Substitutions in a nanobody designed against a Chloroflexus glutaredoxin domain-containing protein

A phenylalanine on a helix marks the site addressed on the target, a glutaredoxin domain-containing protein from Chloroflexus. The binder, a nanobody, surrounds this residue with its framework and all three CDR loops, while CDR3 also runs along a nearby target strand.

Target sequence: MAWQLTLYSAADCDDTAQTRALLHERQIVFHEHSIDHDPVAEQFVVFINGGYRSTPTLVFAAGRFKLVVTEPTEAELETALQIAAGLPPAH

Starting binder sequence: QVQLVESVGGLVQPGDSLRLSCAASGPSFSRYSFAWFRQVPGKEREFVSHISSNGKTKYADSVEGRFTISRDSAKRTVYLQMNTLAPEDTAAYYCAADRRISIDNFRIILDLSWGQGTLVTVSS

Predicted structure:
């Protein structure tokens, strides 16, 4: 697999639960990273979302490239998977 | 990859203004989004302001109305105008940048960089 997926999440976020369920349903391997008590993760999420503390935020990482999609619909998740497949391999 | 160099900060009095600049060297300035963060020694780095590649801005509640982020493509520089400074604004200020391609709700981040930081001290 050419990429690694991180799901940035916050507690009691219904959209996060829906996205997590879609990832499980599709048997997609991911790491979940809560921003609630991790200031470094929160800073990253806020920066890439233009100043908003938005969850869920998905980051597909392949080497130096990161594909980011925030609060995705199911269709947006499918498109993100297709785009991620085209990213250069990780180190 | 962009390199970021902040201006020298300063020591100012409460109520003063100060403008920080962040020079961005490298190609494709127009594709970068920029942000300012700050860190009080012993505390976590916190968000201050963000400006997108198309000029949309966002501010932390604590600085909205007092601080203004802007960008100048000709000078390849991002600014933080800080007005009505108070002692609680004392911090190291860091600029950050990412270069991205955005299509709809998708972003491919191609570059992410931080400046070295610059100290702003507002005396009490």
């Amino acid at each position: 697999m050419a990429w690694q997926l991180t799901l940035y999440s916050a507690a009691d976020c219904d959209d996060t639960a829906q996205t997590r369920a879609l990832l499980h349903e599709r048997q997609i391997v991911f790491h979940e990273h809560s921003i609630d008590h991790d200031p470094v993760a929160e800073q990253f999420v806020v920066f890439i979302n233009g100043g908003y503390r938005s969850t869920p935020t998905l980051v597909f990482a392949a080497g130096r490239f990161k594909l980011v999609v925030t609060e995705p619909t199911e269709a947006e998740l499918e498109t993100a998977l297709q785009i991620a497949a085209g990213l250069p391999p990780a180190h | 990859q962009v390199q970021l160099v902040e201006s020298v900060g300063g020591l100012v009095q409460p109520g003063d203004s100060l403008r920080l600049s962040c020079a961005a060297s490298g190609p494709s300035f127009s594709r970068y989004s920029f942000a300012w963060f700050r860190q009080v020694p012993g505390k976590e780095r916190e968000f201050v302001s963000h400006i997108s590649s198309n000029g949309k801005t966002k501010y932390a509640d604590s600085v909205e109305g007092r601080f203004t982020i802007s960008r100048d493509s000709a000078k390849r520089t991002v600014y933080l105008q800080m007005n009505t400074l108070a002692p609680e604004d004392t911090a190291a200020y860091y600029c950050a940048a990412d270069r991205r391609i955005s299509i709809d709700n998708f972003r491919i981040i191609l570059d992410l960089s931080w400046g070295q930081g610059t100290l702003v001290t507002v005396s009490s």

All structures and outcomes are inferred from computational predictions of the interface, and none is measured. Numbering is sequential along each chain and follows no antibody scheme. Each trial makes substitutions in the template, the best binder so far, and is compared with it.

In trial 1, per the model, A96S probably leaves recognition of the target intact. Binder A96 rests against target F47, whereas serine only grazes it. Framework contacts with target P39 and Q43 disappear and new contacts form with target F47 and L67, changes that may offset one another. The template keeps alanine.

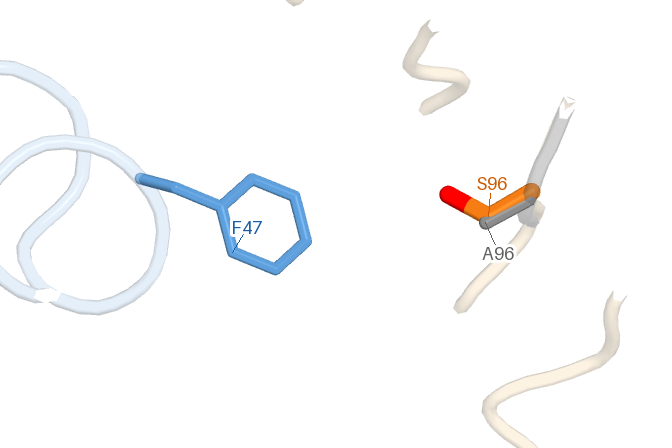
A96S beside target F47, with the old binder laid onto the new pose, the old side chain gray, the new one orange and the target blue. These views use one predicted model apiece and draw its polar contacts as dashes; a bond that most other predictions lack is treated as absent in the text.

With A96S+L110D in trial 2, binding is expected to fall far below that of the template, and no reliable complex emerges. Because A96S alone is tolerated, the likelier cause is L110D, which puts a charge where leucine lies against the aromatic target residue F65.

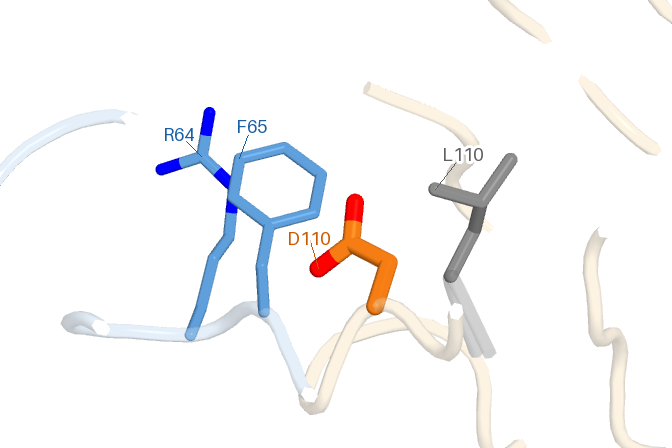
L110D with target R64 and F65.

Predicted affinity following I108V, in trial 3, drops steeply. Binder I108 only brushes target F65, K66, L67, I83 and L87, yet removing one methyl group leaves the binder without a dependable placement. Such light contacts do not explain so large an effect.

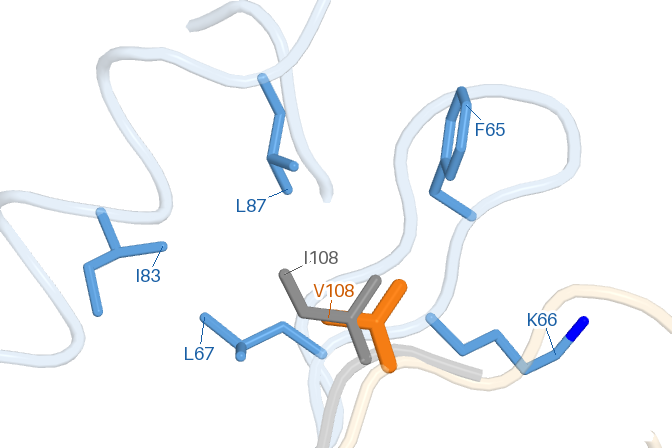
I108V with target F65, K66, L67, I83 and L87.

According to the model, S33G in trial 4 probably impairs recognition severely. Binder S33, in CDR1, has no persistent target contact, so the interface offers no direct explanation for the variant's uncertain pose. Glycine may make the loop too flexible.

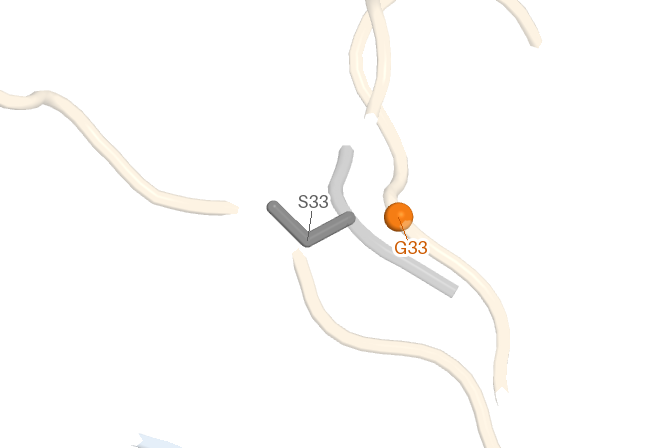
S33G, with no target residue near enough to draw.

For F106R+R107Q in trial 5, binding is expected to decrease greatly, with no credible pose. Binder F106 normally nestles among target V69, E76, T79, A80 and I83, a largely nonpolar patch that seems ill suited to arginine. Binder R107 hydrogen-bonds to target I48, N49, V68 and T70. This trial cannot apportion the loss between the substitutions.

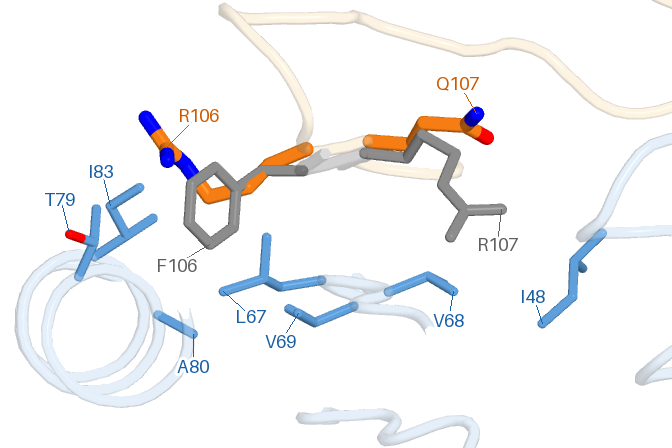
F106R+R107Q with target I48, L67, V68, V69, T79, A80 and I83.

Modelled affinity after N105D, in trial 6, is far lower, and the binder's placement becomes doubtful. Binder N105 hydrogen-bonds to target E76 and the backbone of target T70. Aspartate has nearly the same shape but lacks the amide donor, and its charge plausibly repels the glutamate.

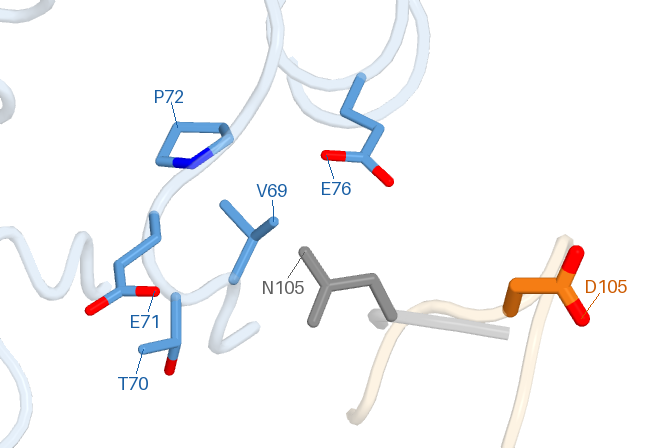
N105D laid onto the earlier design's pose, with target V69, T70, E71, P72 and E76.

The model indicates that H50N, in trial 7, probably impairs recognition. Binder H50, in CDR2, lies against target F47 and G50, while asparagine makes no lasting contact, perhaps for lack of reach. A salt bridge appears between binder D111 and target R64 but evidently does not compensate.

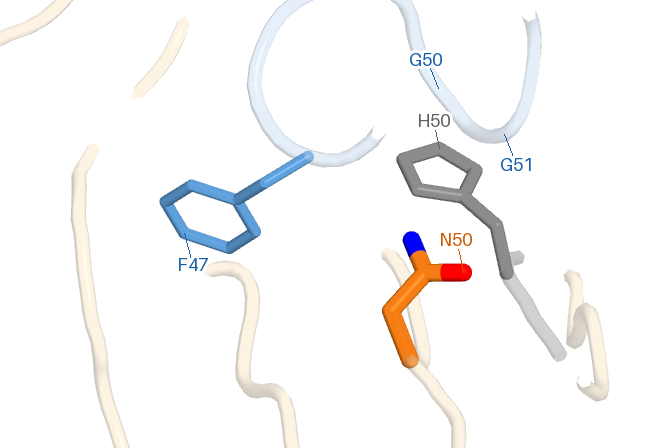
H50N with target F47, G50 and G51.

Once H50S is introduced in trial 8, binding is expected to decrease sharply, and the complex is no longer reliably placed. Serine is smaller than asparagine, so both results suggest that the histidine ring fills useful space beside target F47 and G50.

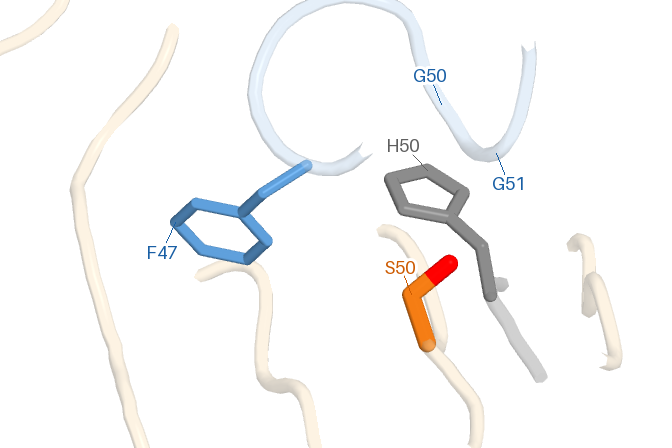
H50S with target F47, G50 and G51.

Computed affinity following I108D+L112Y, in trial 9, falls heavily, leaving no trustworthy pose. Aspartate brings a charge near mostly nonpolar target residues, and tyrosine adds bulk where binder L112 meets target F44 and F47. Either or both could be responsible.

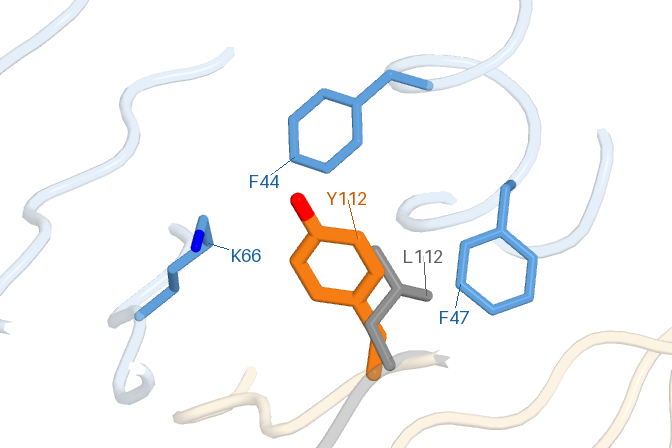
L112Y with target F44, F47 and K66.

In trial 10, per the model, L110F probably leaves recognition about as it was. Phenylalanine lies against target F65 just as leucine does, suggesting room for either hydrophobic shape. Binder F106 gains contact with target L67, and binder I108 with target F65, without clear benefit. The template keeps leucine.

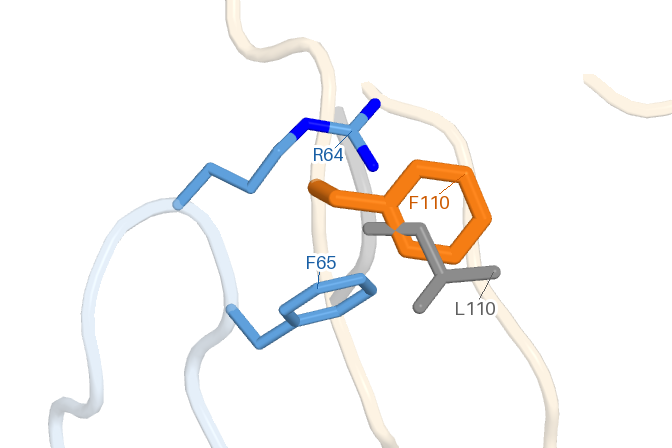
L110F with target R64 and F65.

With I109W in trial 11, binding is expected to be far weaker. Binder I109 sits against target I48 and V68 while its backbone pairs with that of target K66. The variant has no settled pose, possibly because the large indole crowds this space and disrupts the pairing.

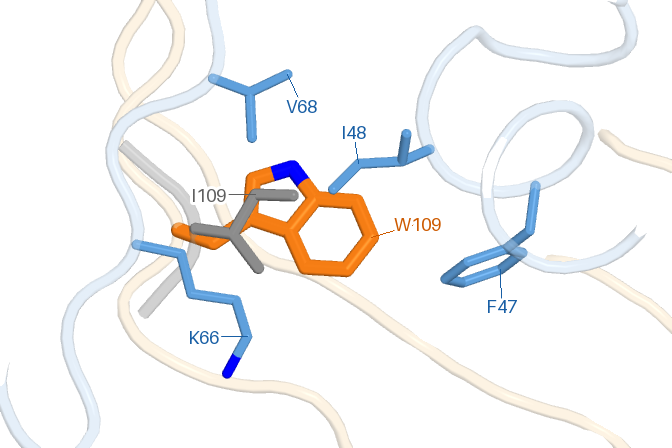
I109W with target F47, I48, K66 and V68.

Predicted affinity after R107Q alone, in trial 12, decreases greatly, and the pose is unresolved. Binder R107 hydrogen-bonds to target N49, T70 and the I48 backbone, and pairs backbone to backbone with target V68. Shorter, neutral glutamine probably cannot span this network. This substitution could account for trial 5, so the separate effect of F106R remains unknown.

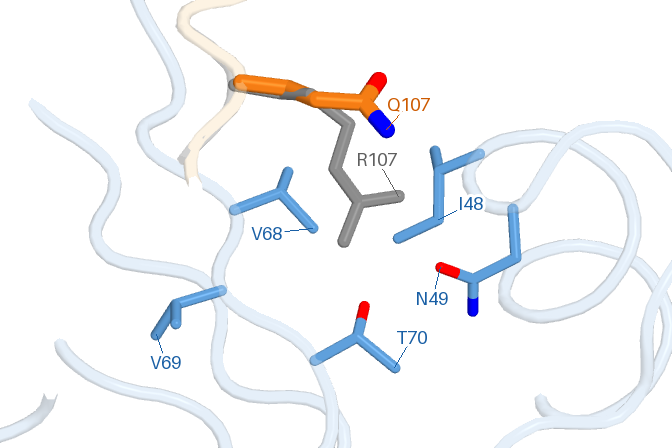
R107Q with target I48, N49, V68, V69 and T70.

By the model's estimate, L112K in trial 13 probably does severe harm to recognition. Binder L112 leans on target F44 and F47, whereas the lysine variant cannot be placed with confidence. A flexible, charged side chain is presumably a poor cover for these nonpolar rings.

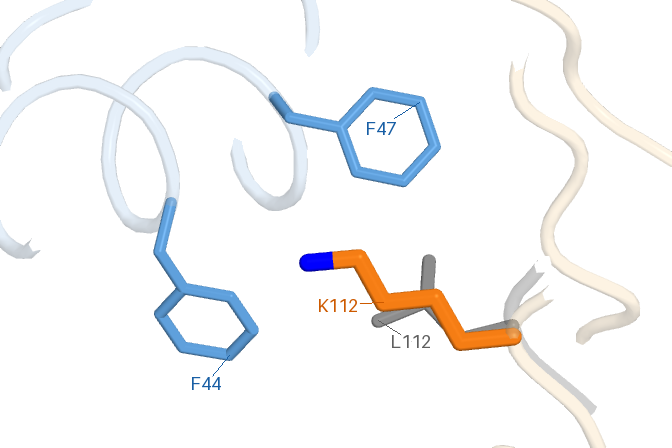
L112K with target F44 and F47.

For I109M in trial 14, binding is expected to drop far below the template's, with no dependable complex. Methionine preserves the hydrophobic character facing target I48 and V68 but is longer and unbranched. Together with the tryptophan result, this suggests that shape matters here.

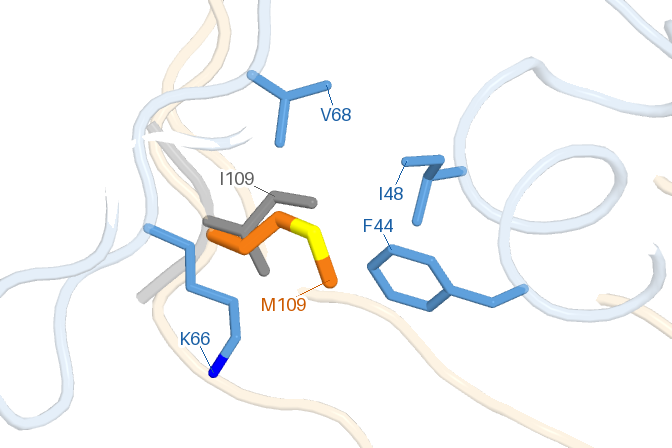
I109M with target F44, I48, K66 and V68.

Modelled affinity following N105H, in trial 15, decreases. Histidine loses the hydrogen bonds to target T70 and E76 and only skims the glutamate. The setback is milder than with aspartate, consistent with losing those bonds without adding charge repulsion.

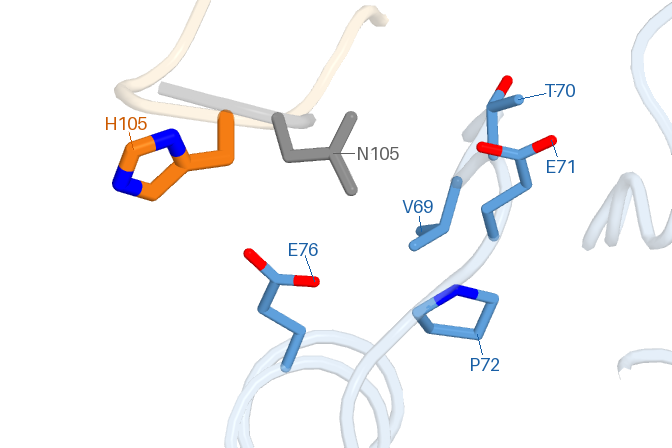
N105H with target V69, T70, E71, P72 and E76.

In trial 16, per the model, L112I probably enhances recognition. Isoleucine touches target F44 and F47 as leucine does, so the contacts alone do not explain the gain. Branching closer to the backbone may fit the rings better or steady CDR3. This variant becomes the template.

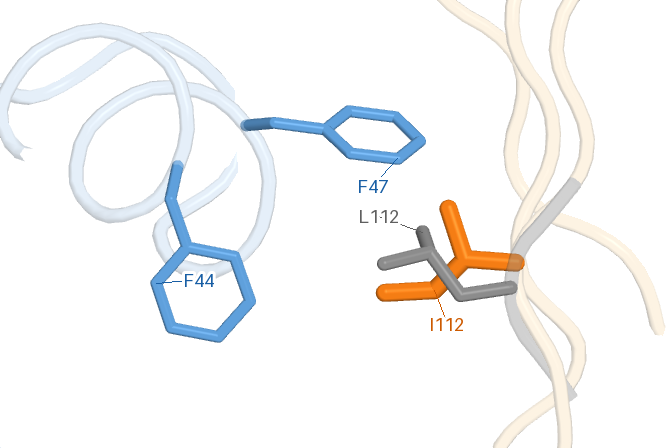
L112I with target F44 and F47.

Once R99Y+R100Q is added in trial 17, binding is expected to increase. Binder position 99 has no stable target contact before or after, and Q100 preserves arginine's hydrogen bond to the backbone of target I48. Binder H50 loses contact with target F47, and binder L110 with target F65. These changes do not account for the gain, and neither substitution can be credited alone. Both enter the template.

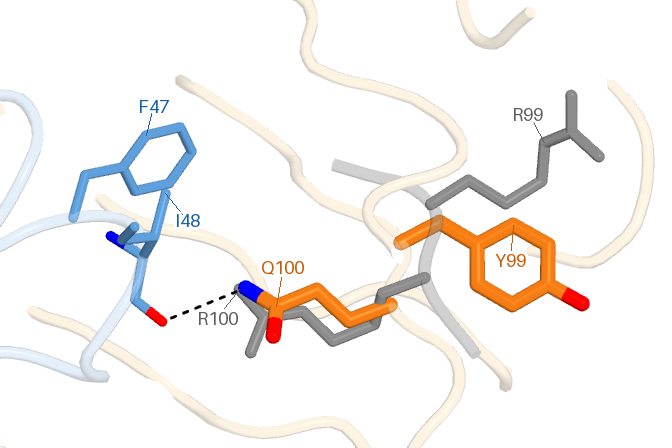
R99Y+R100Q with target F47 and I48.

Computed affinity after A96L, in trial 18, decreases. Leucine still meets target F47, but binder W114 loses its contact with target Q43. Since serine is tolerated at this position, the extra bulk may be displacing neighboring side chains. Alanine stays.

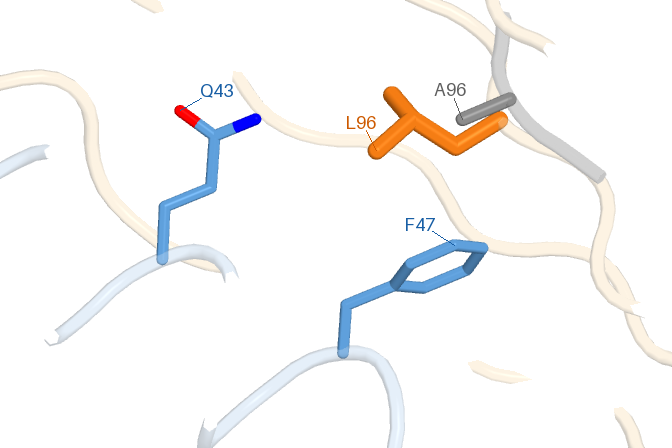
A96L with target Q43 and F47.

According to the model, I109V in trial 19 probably enhances recognition. Valine keeps the backbone hydrogen bond and packing with target K66 but gives up target I48 and V68. Binder S33 and H50 now lie against target F47, and H50 also hydrogen-bonds to its backbone. Meanwhile binder F37, Q100 and W114 lose their links to target F47, I48 and Q43, respectively. A smaller side chain that keeps isoleucine's beta branch, unlike methionine or tryptophan, may let the interface settle more favorably. The substitution is carried forward.

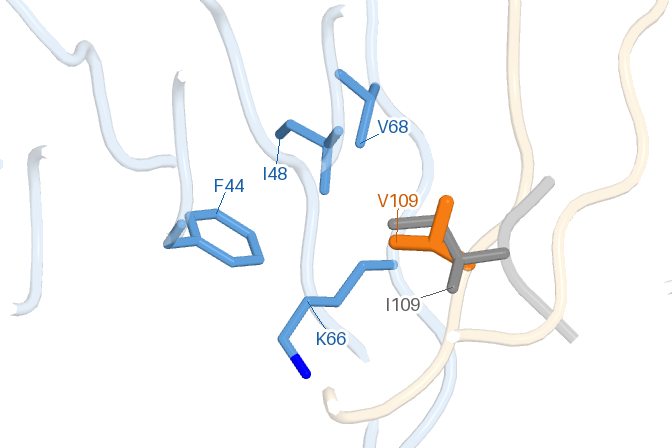
I109V with target F44, I48, K66 and V68.

The best design overall carries R99Y+R100Q+I109V+L112I. It is predicted to bind far better than the starting binder, and its interface is modelled with confidence.

Final binder sequence: QVQLVESVGGLVQPGDSLRLSCAASGPSFSRYSFAWFRQVPGKEREFVSHISSNGKTKYADSVEGRFTISRDSAKRTVYLQMNTLAPEDTAAYYCAADYQISIDNFRIVLDISWGQGTLVTVSS

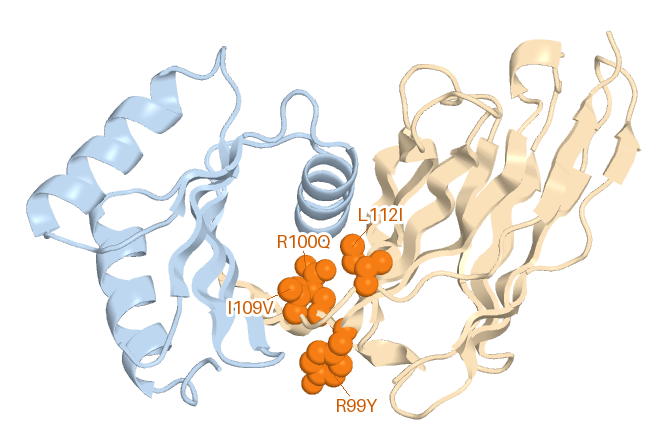
The final complex, with the target pale blue, the binder pale orange and side chains that differ from the start as orange spheres.

The predictions favor a binder that encloses target F47 with closely fitted side chains. On the binder, this means a small residue at 96, histidine at 50, serine rather than glycine at 33, and isoleucine at 112, which also covers target F44. Along the target strand, they favor a CDR3 that pairs its backbone with target K66 and V68, with a compact beta-branched residue at binder position 109, preferably valine, and a hydrophobic residue at 110 against target F65. Binder N105 and R107 supply hydrogen bonds that the tested replacements do not reproduce. Binder F106 covers the patch around target V69 and A80, although it is never tested alone. Isoleucine at binder position 108 and the Y99 and Q100 pair are also favored, for reasons the contacts leave open.

The predictions disfavor charge at binder position 112 and probably 110, an acid facing target E76, longer side chains at binder positions 96 and 109, and shorter ones at 50, 107 and 108. At the nonpolar contacts, they favor small adjustments of shape over added bulk.